Biochemist: The target is the translation repressor RelE from Alphaproteobacteria, possibly just one domain of it. Its sequence is: MNKPFWKVVFTTKSEKTFFKLEVKVQKQIQGYLRTKIATSMNPRRLGKPLSGKLSGFWRYRVGDYRLICSIQDDELIVLMVTIGHRKDIYH

The starting design, a 79-residue minibinder, is: EKEYVLFDLDSPEDKKLYRLVKEVYRENGNRTELDLEELKARAKEASYISDEIKEAFIEEVSSFADKNGNVYFLLFPDQ

Modelled complex:
Amino acid sequence: MNKPFWKVVFTTKSEKTFFKLEVKVQKQIQGYLRTKIATSMNPRRLGKPLSGKLSGFWRYRVGDYRLICSIQDDELIVLMVTIGHRKDIYH
Amino acid sequence: EKEYVLFDLDSPEDKKLYRLVKEVYRENGNRTELDLEELKARAKEASYISDEIKEAFIEEVSSFADKNGNVYFLLFPDQ
Repeated sequence: MNKPFWKVVFTTKSEKTFFKLEVKVQKQIQGYLRTKIATSMNPRRLGKPLSGKLSGFWRYRVGDYRLICSIQDDELIVLMVTIGHRKDIYH
Repeated sequence: EKEYVLFDLDSPEDKKLYRLVKEVYRENGNRTELDLEELKARAKEASYISDEIKEAFIEEVSSFADKNGNVYFLLFPDQ
């Protein structure tokens, strides 16, 4: 490939969480990842870095859901670590 | 941990590719890990998809296949 291309990976836990979501939400998240993240563009152009105990992680918003990710530059992957509804993630 | 081929189901082209993948999924006992060579053969036979889209799809799944020739998808149950 002439251009780096990012791929999305799920941890076992985030995979289980994803499949428990309503199908409408699953479609929204997959479409976001397909069109915005799993591309040749910089995945950090969207979302925000997290701080504190989650320093080093990145957050995306899809509707009422938040995707907490580890962006692994050497492998060109965006690893989905946690998926949660905004009301369940904030504390 | 698996690298998933993804779809945007708001895209008409991705809807057609998703339909193709779901057909292979159903024919193989509802497994979400699908054989690369079967996907390629089915894509070549799909008259409802343009040749340009078939070629792009074949390149993508070939890039994602693991060492055993398996490709992984996020597939929804019917309904």

How does it sit?

Structural biologist: Nothing here is measured in a lab; the structures and the effect of each mutation are all computed. The binder's N-terminal loop runs along a target strand, with binder Y4 pairing backbones with target V8. Binder L6, L74 and F76 lie against the target's strand and helices, while binder D14 and E60 form salt bridges with target R34.

Biochemist: Take T32S/F76L. Binder T32 has no lasting target contact, and F76 rests on target V23, Q26 and K27. Does the pair improve predicted affinity?

Structural biologist: Yes, predicted affinity improves, and this becomes the working design. S32 stays clear of the target, and L76 keeps only V23. A smaller hydrophobic side chain may settle more easily there, but neither mutation appears alone, so neither can take the credit.

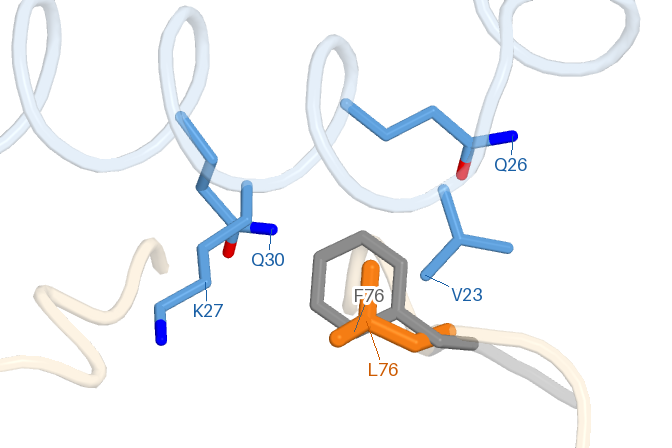
F76L beside target V23, Q26, K27 and Q30, with the old side chain gray, the new one orange and target residues blue. Here and below, any dashes link polar atoms that lie close in one sampled model; the text goes by what most predictions agree on, which may be fewer bonds.

Biochemist: Binder E59, in the third helix, makes no steady contact with the target. Is E59A harmful or helpful to the complex?

Structural biologist: Neither; it is predicted to be roughly neutral and isn't kept. Alanine makes no contact either, so the charge seems to matter little here.

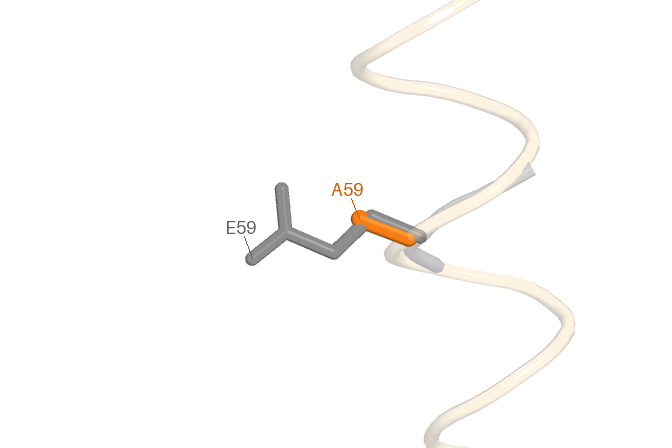
E59A, with no target residue near enough to be drawn.

Biochemist: Binder E1 leans on target V9. Does E1G make the binder less effective?

Structural biologist: No, it is predicted to be about equally effective, and E1 stays. Glycine only grazes target V9 and F10, which suggests the terminal side chain contributes little.

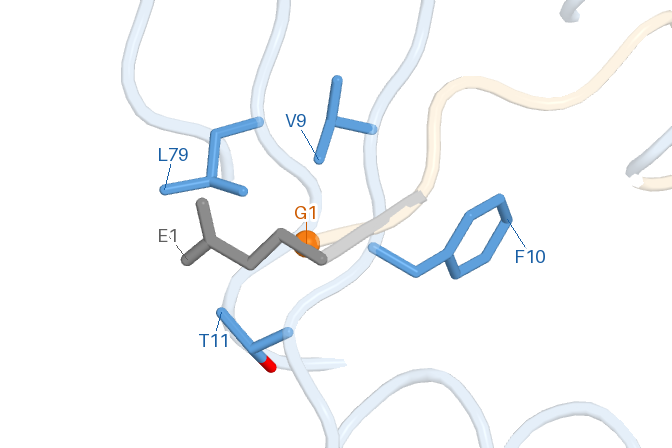
E1G near target V9, F10, T11 and L79.

Biochemist: How would E1F, putting a ring at that same contact with target V9, change engagement?

Structural biologist: It leaves modelled engagement essentially unchanged, so it isn't adopted. Phenylalanine covers target V9 and reaches I77, but extra contact at a chain end, which is probably mobile, brings no evident benefit.

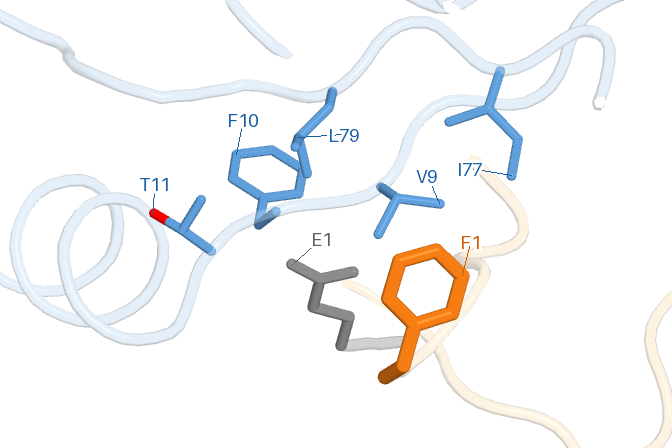
E1F near target V9, F10, T11, I77 and L79.

Biochemist: Binder E3 lies against target K7 and forms a salt bridge with it. Is binding impaired by E3W?

Structural biologist: Yes, predicted binding is impaired, and E3 remains. Tryptophan touches target K7, V9 and I77 but cannot pair with the lysine's charge. The added surface apparently fails to make up for the salt bridge.

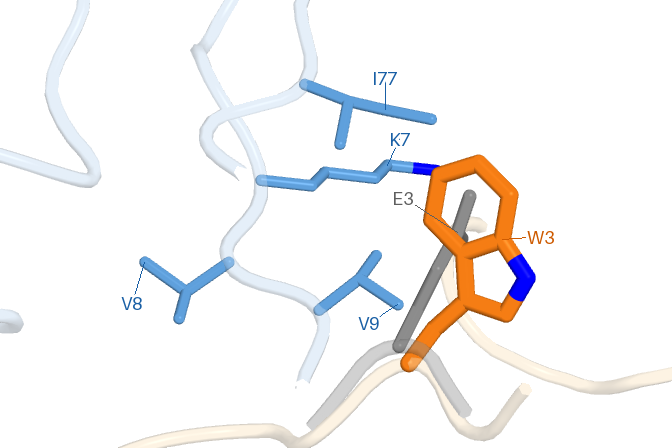
E3W beside target K7, V8, V9 and I77.

Biochemist: Binder F64, in the third helix, also sits against target K7. Is the F64H variant predicted to be the better binder?

Structural biologist: Yes, predicted better, and F64H joins the working design. Histidine still rests on K7, and elsewhere binder K2 gains a backbone-to-backbone hydrogen bond with target F10. A smaller, more polar ring may suit the lysine's surroundings, though the contacts don't show how that would lead to the new bond.

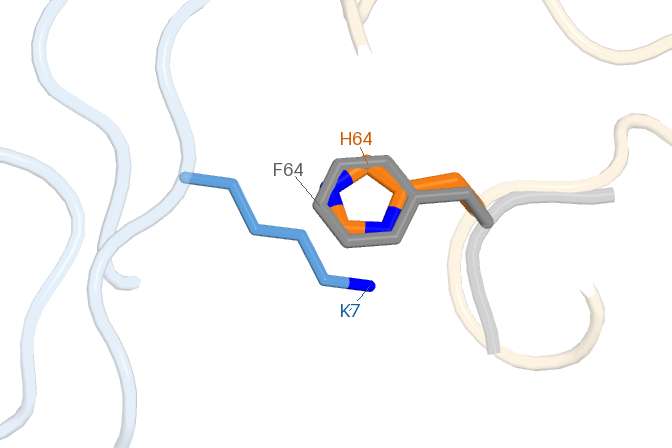
F64H next to target K7.

Biochemist: Binder L6 nestles among target V8, Q30, L33 and R34, with a backbone hydrogen bond to R34. Does L6T raise the expected affinity?

Structural biologist: No, expected affinity drops sharply, so L6 stays. The variant has no reliable placement on the target, leaving no new contacts to read. Threonine is shorter and more polar, and probably cannot fill the hydrophobic space by V8 and L33.

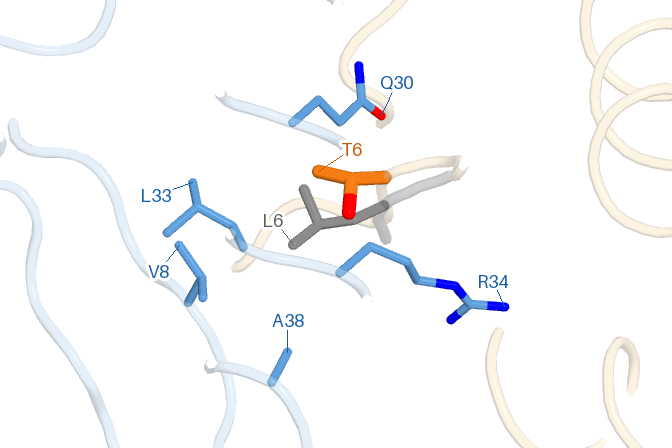
L6T laid onto the earlier design's pose, among target V8, Q30, L33, R34 and A38.

Biochemist: In the working design, H64 touches target K7, and L76 touches target V23 and Q26. Does H64W/L76T help or harm the complex?

Structural biologist: It is predicted to be very harmful, and both mutations are dropped. No trustworthy arrangement of the complex emerges. Tryptophan might crowd K7, or threonine might cover V23 poorly, but the two effects can't be separated.

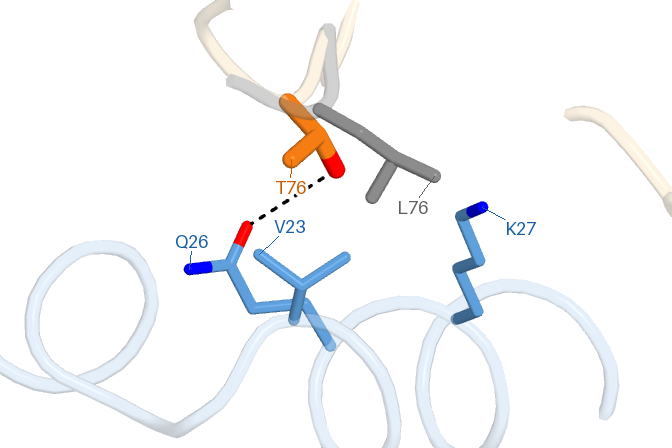
L76T beside target V23, Q26 and K27.

Biochemist: Besides its backbone pairing with target V8, binder Y4 lies on target F10 and hydrogen-bonds to E15. Does Y4Q render the binder less effective?

Structural biologist: Yes, far less effective in the prediction, so it is set aside. Where the binder would sit becomes uncertain. Glutamine can make hydrogen bonds but has no aromatic face to lay on F10, which may be the important loss.

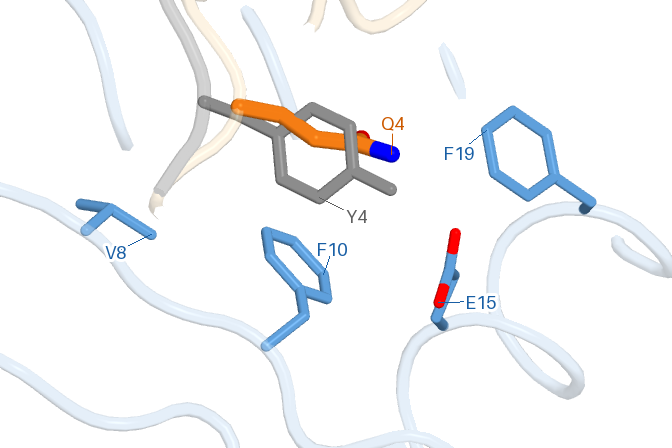
Y4Q laid onto the earlier design's pose, near target V8, F10, E15 and F19.

Biochemist: And what would Y4F do to engagement, starting from that same tyrosine against target V8, F10 and E15?

Structural biologist: It strengthens predicted engagement and is carried into the working design. F4 keeps the backbone pairing with V8 and lies against F10 and E15, without the hydrogen bond to E15. Together with Y4Q, this suggests that the ring matters and the hydroxyl is dispensable, perhaps because it costs more to take out of water than its bond repays.

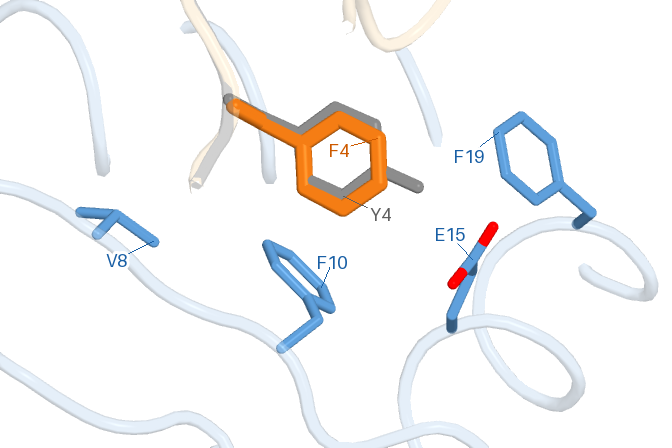
Y4F near target V8, F10, E15 and F19.

Biochemist: Binder L74 contacts target F10, F18, F19 and Q30, and has a backbone hydrogen bond to Q30. Does binding suffer with L74F?

Structural biologist: Yes, predicted binding suffers badly, and L74 is retained. Phenylalanine still meets the three target rings, but loses both the packing and the hydrogen bond with Q30. The bulkier side chain probably pushes the binder's loop out of position, so an aromatic pocket need not favor an aromatic partner.

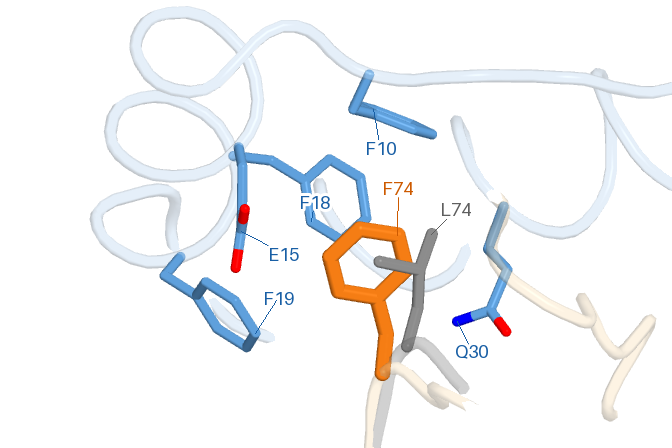
L74F among target F10, E15, F18, F19 and Q30.

Biochemist: Now consider D8V/L74F. Binder D8 rests on target R34 and T35, and L74 has the contacts just described. Is this variant predicted to bind better than the working design?

Structural biologist: No, predicted far worse, and neither mutation is kept. It has no dependable docked position. L74F alone already causes a large predicted loss, so this says little about D8V, beyond its failing to rescue the design.

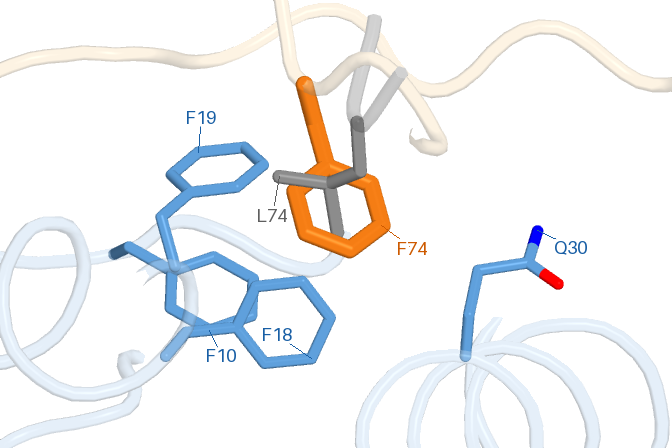
L74F, from D8V/L74F, among target F10, F18, F19 and Q30.

Biochemist: Binder E1 now touches target V9 and L79, while binder S63 hydrogen-bonds to target K7 through both backbone and side chain. Does E1V/S63Y improve affinity?

Structural biologist: No, computed affinity falls, and the working design stands. V1 touches only V9, and Y63 lies against K7 without the hydrogen bonds. Binder K2 loses its backbone bond to target F10, and binder E3 shifts its packing from V9 to K7. Since position 1 tolerated glycine and phenylalanine, S63Y is the likelier cause, though it isn't isolated.

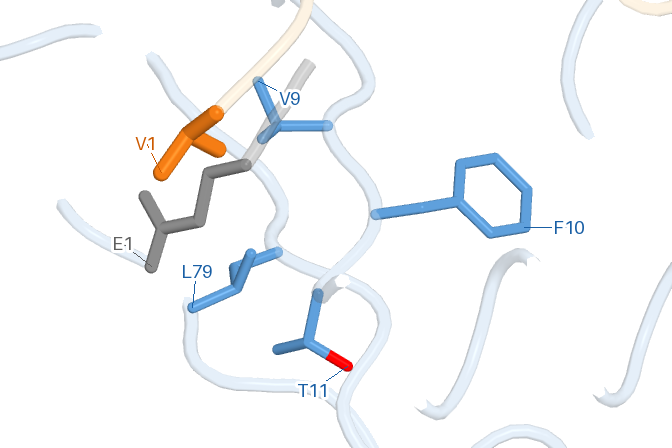
E1V near target V9, F10, T11 and L79.

Biochemist: What about E59D/S63H, where binder E59 has no stable target contact and S63 has those bonds to target K7? Helpful or harmful?

Structural biologist: Harmful, by the prediction, so both are discarded. D59 remains away from the target, H63 only brushes K7, and binder E3 gains packing against that lysine. With E59A roughly neutral, suspicion again falls on losing serine's hydrogen bonds, though E59D could contribute.

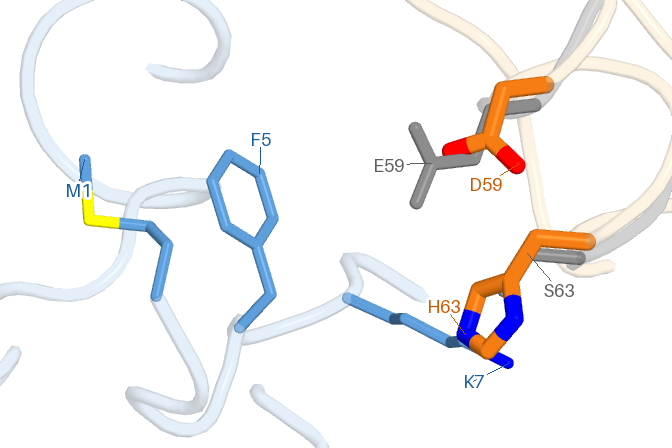
S63H and E59D, with target M1, F5 and K7.

Biochemist: Binder K2 pairs its backbone with target F10, and its side chain lies along target E15 in a salt bridge. Is the binder less effective with K2R?

Structural biologist: No, it is expected to be about as effective, and K2 stays. Arginine gives up the packing on E15 but preserves the backbone bond and the salt bridge, so either positive side chain seems to serve.

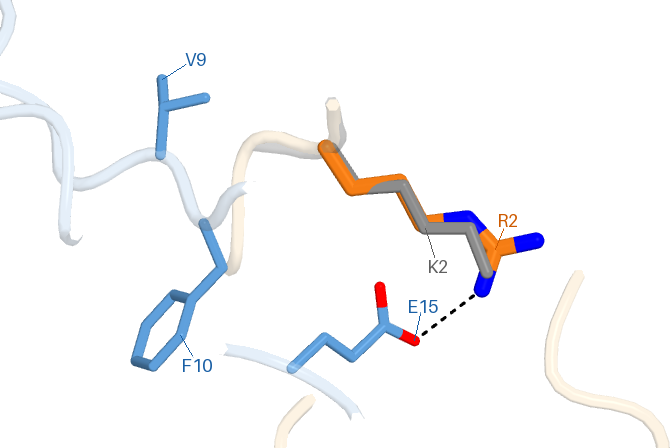
K2R near target V9, F10 and E15.

Biochemist: Binder F7 makes a backbone hydrogen bond to target Q30. How would F7L affect engagement?

Structural biologist: Predicted engagement is about the same, and F7 is left in place. Leucine makes the same bond, which probably doesn't depend on the ring.

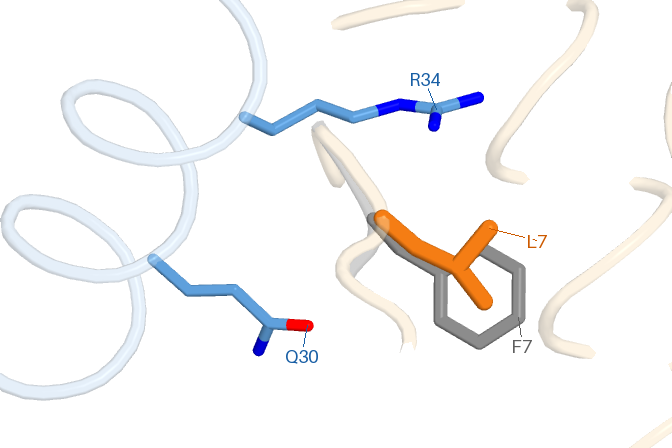
F7L near target Q30 and R34.

Biochemist: Which design comes out best overall?

Structural biologist: The one carrying Y4F/T32S/F64H/F76L. It is predicted to bind far better than the start, with a confidently modelled interface. Its sequence is: EKEFVLFDLDSPEDKKLYRLVKEVYRENGNRSELDLEELKARAKEASYISDEIKEAFIEEVSSHADKNGNVYFLLLPDQ

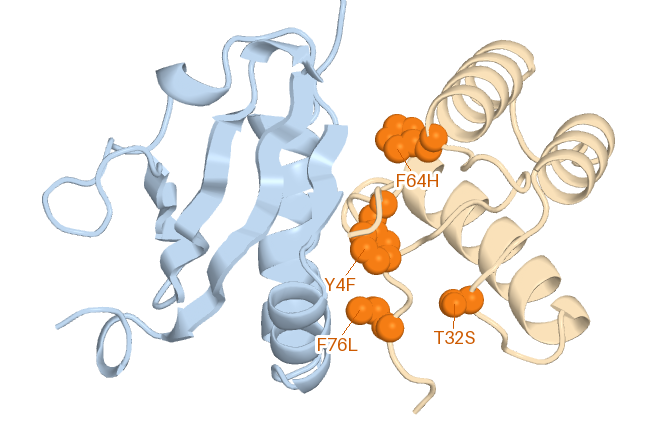
The whole final complex, with the target pale blue, the binder pale orange and side chains that differ from the start as orange spheres.

Biochemist: So what does this target want from a binder?

Structural biologist: The predictions favor closely fitted hydrophobic anchors: phenylalanine at binder position 4 against target F10, leucine at 6 by target V8 and L33, and leucine at 74 among target F10, F18 and F19. Leucine at 76 over target V23 belongs to the best design, though its own contribution is unresolved. Backbone hydrogen bonds to target V8, F10, Q30 and R34 appear to hold the loops in register.

Around those anchors, they favor polar partners for the target's charges. Target K7 is met by binder E3, S63 and H64, and target E15 by lysine or arginine at binder position 2. Binder D14 and E60 pair with target R34, though neither is varied here. Binder positions 1, 7 and 59 tolerate the single mutations tried.

The predictions argue against short or polar replacements for the anchors at 4 and 6, phenylalanine at 74, and trading the salt bridge at 3, or probably the hydrogen bonds at 63, for a bulky ring.